# Substitutions in a minibinder against *Hepatospora eriocheir* dUTPase

The target, deoxyuridine 5'-triphosphate nucleotidohydrolase (dUTPase) from *Hepatospora eriocheir*: MNKPTITFTKLHKDAVIPKLYTEGAAGYDLTILEPLNISPNQFARITTGLKCELPSNLFGFITERSGFSIKTGLEIFGNVENGKEVIIYLKNISKVAVEYPSLTRIAQLIFLIRKKLQ

The starting 63-residue minibinder: DIEELKRRLVKFLRREYKIKGPINLKLLRDTPYYYRFRMETNGRTYLVYIYKPTKDVVVIPQN

A model of the two together, with the target as the first chain:
Amino acid sequence: MNKPTITFTKLHKDAVIPKLYTEGAAGYDLTILEPLNISPNQFARITTGLKCELPSNLFGFITERSGFSIKTGLEIFGNVENGKEVIIYLKNISKVAVEYPSLTRIAQLIFLIRKKLQ
Amino acid sequence: DIEELKRRLVKFLRREYKIKGPINLKLLRDTPYYYRFRMETNGRTYLVYIYKPTKDVVVIPQN
């Protein structure tokens, strides 16, 4: 009867608690805290201002929002560590600079039952 | 050594995701943090990641 619980905590007053999705695997939109400016081939490490707690049997994977990966020109990745700040890593793999205002939903976080390749 | 990785991944996908029938894998990205593959099986397309630090496998349906 006990289900694992995923908890988000604000580490910054302006952080946005992500919306919970219920279809299939759980996915959450992640919001940037500060404006993003990223030149071609530039790498960035961006905080969401959130801490996430998750049970040890879940893997939290940060990736492009569904359907937007090709359009944005951003390669997005990261993973969630239990009790640590949620950080988004990005690379602009396009030939043009991109800009996004603060509070843009830039990435998604997907939780899955951990399955490791051995 | 990509071909050996693909063979291991196919075996894993059949076991863990109970996939029957042909699996077609194509490597899309090899970055310091992950491998990303396109998987086609049973008329459906998926993205499959292997996260390098932990070896976690992520399967995401595509349309």

The target site combined a sheet bearing hydrophobic Phe59, Phe61, Phe77 and Leu112, nearby acidic Glu64 and Glu75, and a tail running from Arg114 to Gln118. The binder laid its own sheet across this surface, pairing its fourth strand with the tail, which its first helix also touched.

All structures and binding effects were evaluated in silico, not measured. Each trial modified the current lead, initially the starting design, and was compared with it.

## Trial 1: L5F/R15K/Y51Q

The sequence containing L5F/R15K/Y51Q was predicted to bind more loosely. In the helix, Phe5 met target Leu117 more fully than leucine had, while position 15 stayed unengaged. On the third strand, Gln51 kept tyrosine's hydrogen bond to target Asn79 but lost its packing against Phe59 and Asn79. The three effects could not be separated.

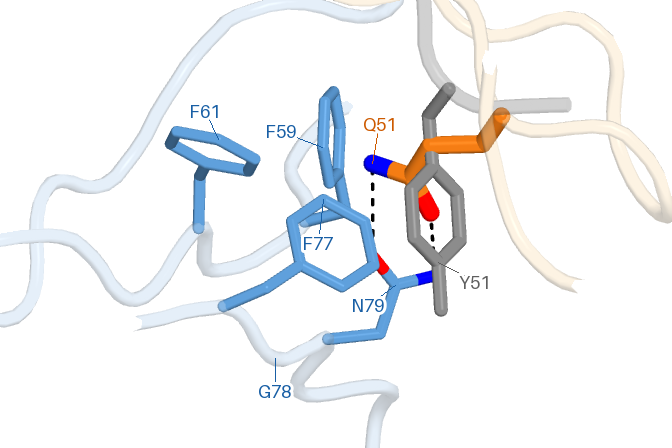
Y51Q near target Phe59, Phe61 and Asn79, with the old side chain gray, the new one orange and target residues blue. Throughout, dashed lines are the polar contacts of just the one model drawn; a bond that most other predictions lack is treated as absent in the text.

## Trial 2: T31L

Carrying T31L, the binder was expected to bind worse than the current lead. Either residue at this first-strand position only grazed target Glu75. However, binder Tyr34 and Tyr49 lost their hydrogen bonds to target Glu75 and Thr63, respectively. Leucine may have disturbed this polar patch, despite a new salt bridge from binder Arg36 to Glu75.

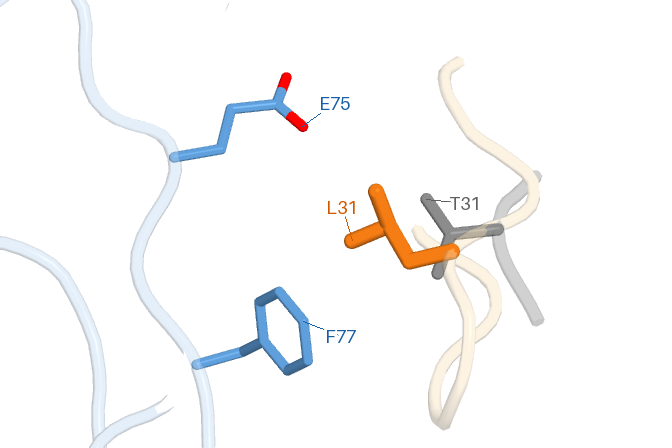
T31L beside target Glu75 and Phe77.

## Trial 3: T54V

T54V strongly disfavored predicted binding, leaving no reliable placement for the binder. Thr54, in the loop before the fourth strand, had only brushed target Phe59, Arg114 and Lys116. Valine has nearly the same shape but no hydroxyl, so that polar group may have supported the turn.

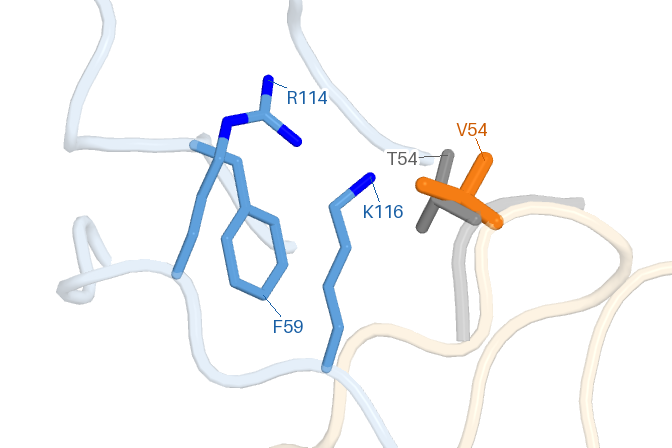
T54V near target Phe59, Arg114 and Lys116.

## Trial 4: E16V/T54V

With E16V/T54V, expected affinity fell sharply, and the complex was again uncertain. Valine could not reproduce the salt bridge from helix residue Glu16 to target Lys115, but T54V alone had caused a similar fall, masking any cost of E16V.

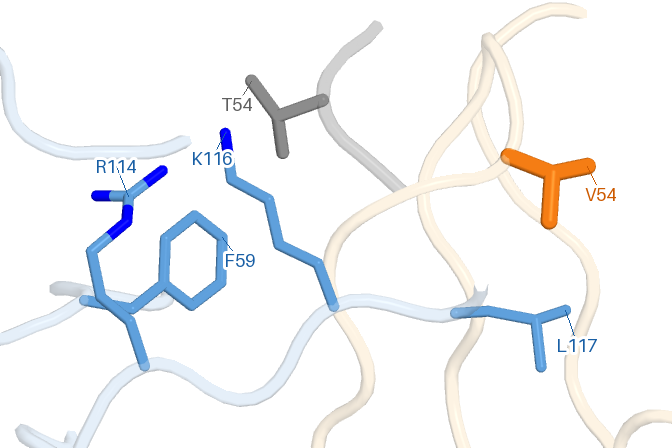
T54V laid onto the earlier design's pose, near target Phe59, Arg114, Lys116 and Leu117.

## Trial 5: D56E

When introduced into the fourth strand, D56E impaired modelled binding. Glutamate kept aspartate's salt bridge to target Arg114 and its contact with Phe59 and Lys116, but binder Tyr34 lost its hold on target Glu75. The longer side chain may have nudged the binder out of position.

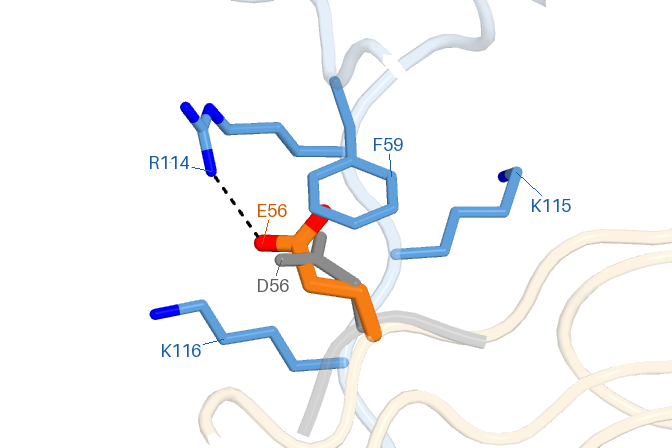
D56E among target Phe59, Arg114 and Lys116.

## Trial 6: F12T/R15K/Y51Q

With F12T/R15K/Y51Q, predicted binding improved, and this became the current lead. Phe12 had rested against target Lys115, Lys116 and Leu117; the smaller Thr12 instead hydrogen-bonded to the backbone of Gln118. Lys15 also reached Gln118, while Gln51 lay against target Phe61 and kept the Asn79 hydrogen bond. Binder Thr54 gained a backbone hydrogen bond, and Asp56 a salt bridge, to target Lys116.

Trial 1 shared R15K/Y51Q, so the difference lay in having Thr12, retaining Leu5, or both. A smaller residue at 12 plausibly let the tail settle better.

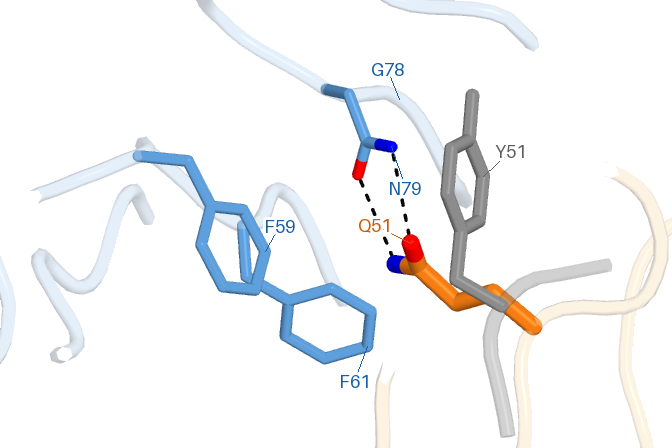
Y51Q beside target Phe59, Phe61 and Asn79.

## Trial 7: L9I/K11R

The sequence containing L9I/K11R bound about as tightly in the model, and was not kept. Ile9 touched target Leu117 less than leucine had, whereas Arg11 touched Gln118 more than lysine had. These helix changes may have offset each other.

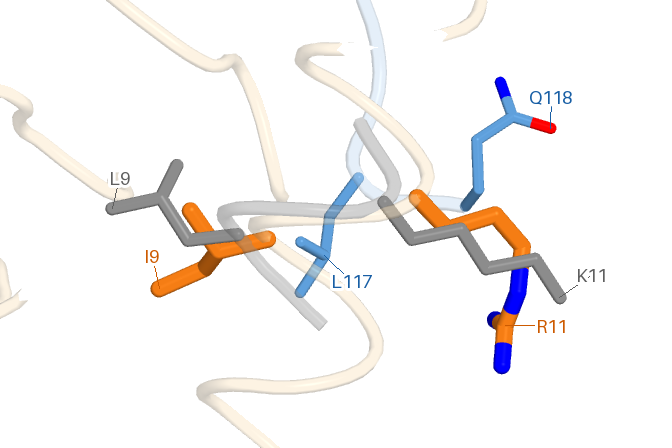
L9I and K11R near target Leu117 and Gln118.

## Trial 8: T12F/Y33F/V58N

Carrying T12F/Y33F/V58N, the binder was predicted to bind far worse, with no dependable binding mode. Thr12 had hydrogen-bonded to the target's tail, and loop residue Tyr33 had met target Phe43 and Phe77. Val58 had nestled against target Phe59, Phe61 and Leu112, a hydrophobic setting ill suited to asparagine, although its effect was not isolated.

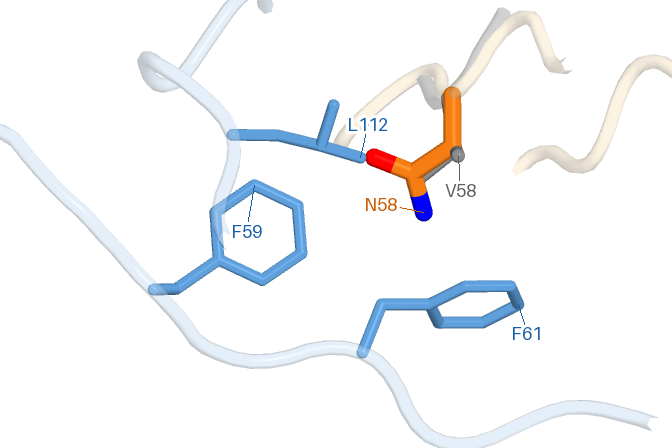
V58N facing target Phe59, Phe61 and Leu112.

## Trial 9: Y33F/Y49F/I50L

Y33F/Y49F/I50L had a roughly neutral influence on computed binding, so the current lead stayed. Phe33 still met target Phe43 and Phe77. On the third strand, Leu50 still touched target Leu117, and Phe49 kept the Phe61 contact while losing the hydrogen bond to Thr63. Neither tyrosine hydroxyl appeared essential.

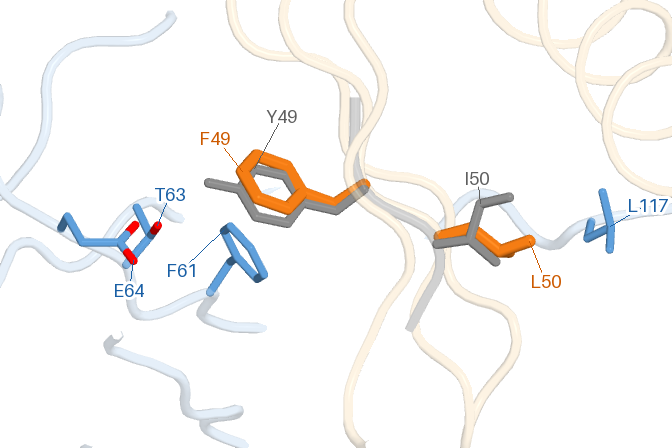
Y49F and I50L with target Phe61, Thr63 and Leu117.

## Trial 10: Y17F/P32G

With Y17F/P32G, expected affinity increased, and both substitutions were carried forward. Helix residue Phe17 leaned against target Lys115 as tyrosine had, and neither residue at loop position 32 made lasting target contact. Binder Val58 lost contact with target Phe59. The contacts did not explain the gain.

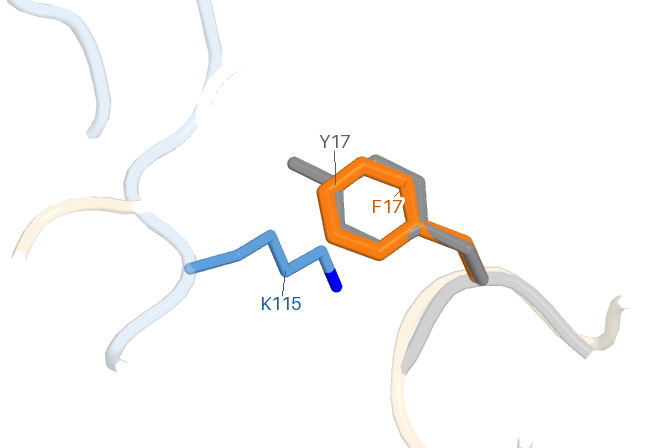
Y17F against target Lys115.

## Trial 11: Y33R/T54L

When introduced together, Y33R/T54L impaired predicted binding. Arg33 still lay against target Phe43 and Phe77, but Leu54 lost the backbone hydrogen bond to Lys116. As with valine, a nonpolar side chain may have altered this turn, though arginine could have shared the blame.

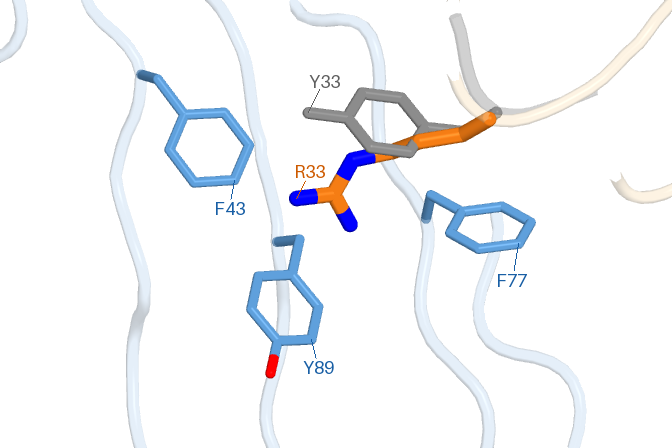
Y33R near target Phe43, Phe77 and Tyr89.

## Trial 12: P22K

With P22K, modelled binding held steady, and the substitution was not kept. This loop position lay away from the target with either residue, so the added charge had no evident partner there.

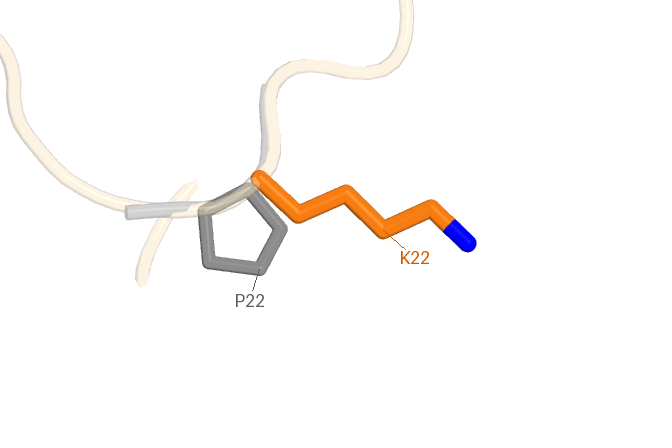
P22K, with no target residue close enough to draw.

## Trial 13: R36K/K55E

The sequence containing R36K/K55E was predicted to bind about as tightly, leaving the current lead in place. On the second strand, Lys36 kept arginine's salt bridge to target Glu64 and added one to Glu75. Glu55 preserved the pairing with target Leu117, probably tolerating charge reversal because that hydrogen bond used the backbone.

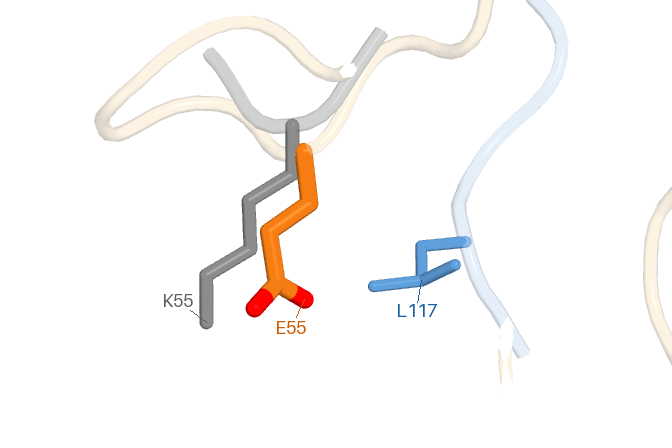
K55E beside target Leu117.

## Trial 14: F17L/R29H

Carrying F17L/R29H, the binder was expected to bind far worse and could not be placed reliably. Leucine removed the ring beside target Lys115. Histidine, shorter and mostly uncharged, was a poor substitute for first-strand Arg29 in its salt bridge to target Glu75. Either loss could have been responsible.

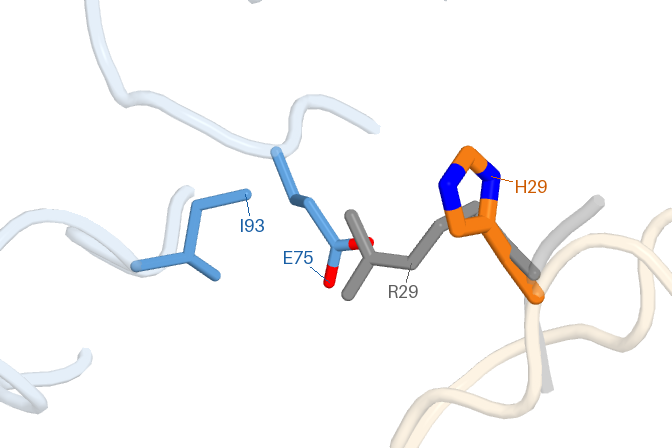
R29H near target Glu75 and Ile93.

## Trial 15: T12F/D56E/V57Y

T12F/D56E/V57Y strongly disfavored computed binding, and no trustworthy complex emerged. All three positions had engaged the target's tail: Thr12 at Gln118, Asp56 at Arg114 and Lys116, and Val57 at Lys115 and Leu117. Enlarging them together may have crowded the strand pairing.

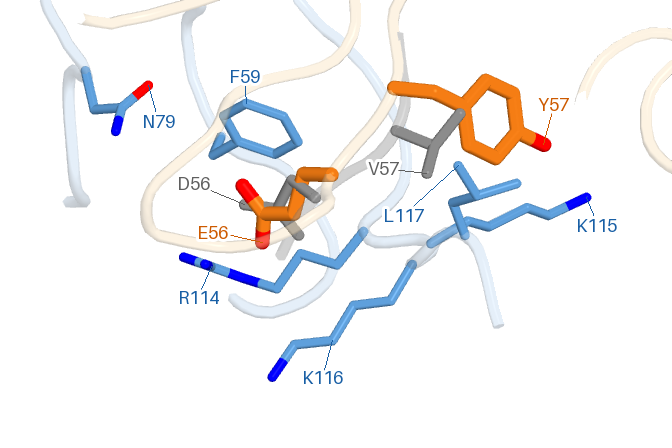
D56E and V57Y near target Phe59 and Arg114 through Leu117.

## Trial 16: Y49G

With Y49G, predicted affinity increased, giving a new current lead. Glycine gave up tyrosine's contact with target Phe61 and hydrogen bond to Thr63. Elsewhere, binder Arg29 gained a salt bridge to target Glu64 and Leu9 met Leu117, although Asp56 approached the like-charged target Glu81. Since phenylalanine here had accompanied little change, removing the ring may have let the surfaces fit together better.

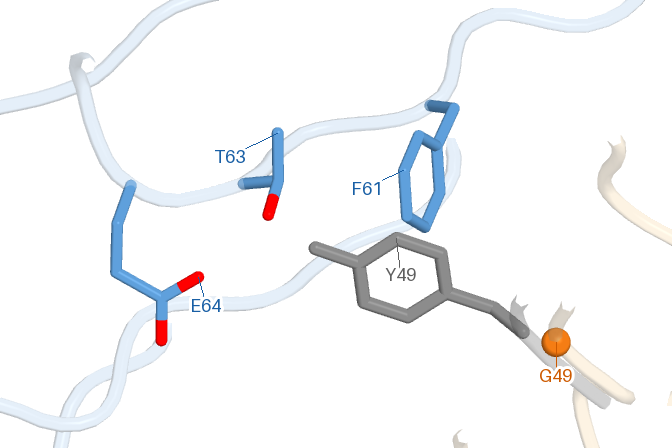
Y49G near target Phe61, Thr63 and Glu64.

## Trial 17: T12F/Q51Y

When introduced into this binder, T12F/Q51Y greatly impaired predicted binding. Restored Phe12 covered target Lys115 through Leu117 but lacked the Gln118 hydrogen bond. Tyr51 touched target Asn79 without glutamine's hydrogen bond or Phe61 contact, and binder Arg29 lost its bridge to Glu64. The result supported Thr12 and Gln51 as a pair.

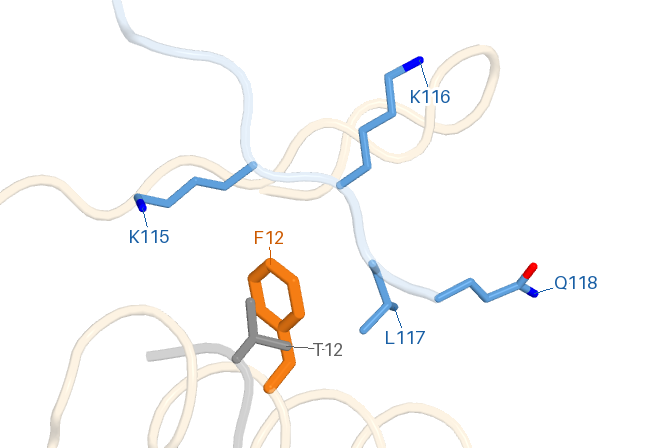
T12F beside target Lys115 through Gln118.

## Trial 18: R8Y

With R8Y, modelled binding weakened sharply, and the binder's position became uncertain. Helix residue Arg8 had lain against target Leu117. A rigid ring may have fitted poorly where a flexible chain had served, or the lost charge may have mattered.

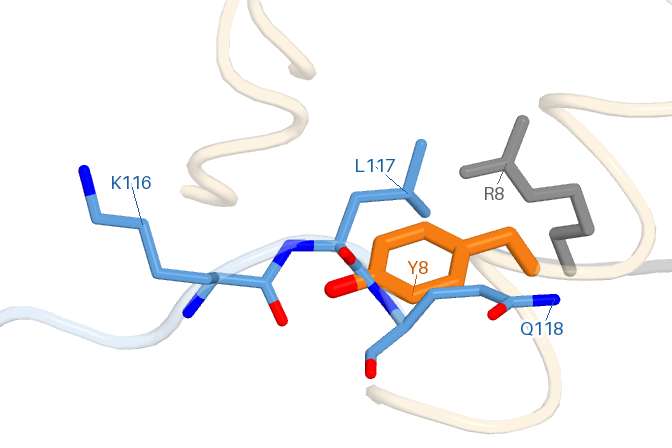
R8Y laid onto the earlier design's pose, near target Lys116, Leu117 and Gln118.

## The final design

The best design came from trial 16 and carried F12T/R15K/Y17F/P32G/Y49G/Y51Q. It had a confidently modelled interface and far better predicted binding than the start.

Its sequence: DIEELKRRLVKTLRKEFKIKGPINLKLLRDTGYYYRFRMETNGRTYLVGIQKPTKDVVVIPQN

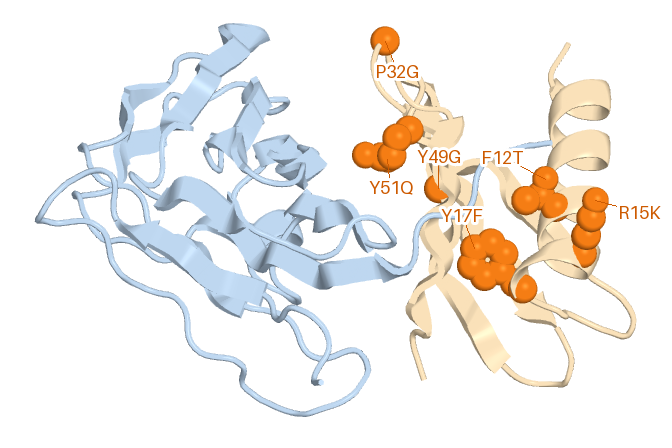
The whole final complex, with the target pale blue, the binder pale orange and side chains that differ from the start as orange spheres.

## What this target wants

The predictions favored a binder that held the target's tail through backbone hydrogen bonds from positions 54, 55 and 57. Around that pairing, they favored Arg8, small polar residues at 12 and 54, and short, acidic Asp56 facing target Arg114 and Lys116. Binder Glu16 and Phe17 flanked target Lys115, while Leu9, Ile50 and Val57 gave Leu117 hydrophobic company.

Across the target's sheet, the favored design placed hydrophobic Val58 and Ile60 by Phe61, aromatic residues at 33 and 34 by Phe77, and positive charges at 29 and 36 by Glu64 and Glu75. Gln51 hydrogen-bonded to target Asn79, and glycine outperformed tyrosine at 49.

The predictions argued against Tyr8, Leu31, Glu56 and nonpolar residues at 54. Phe12, Tyr57, Asn58, Leu17 and His29 were also suspect, though each was introduced only alongside other substitutions.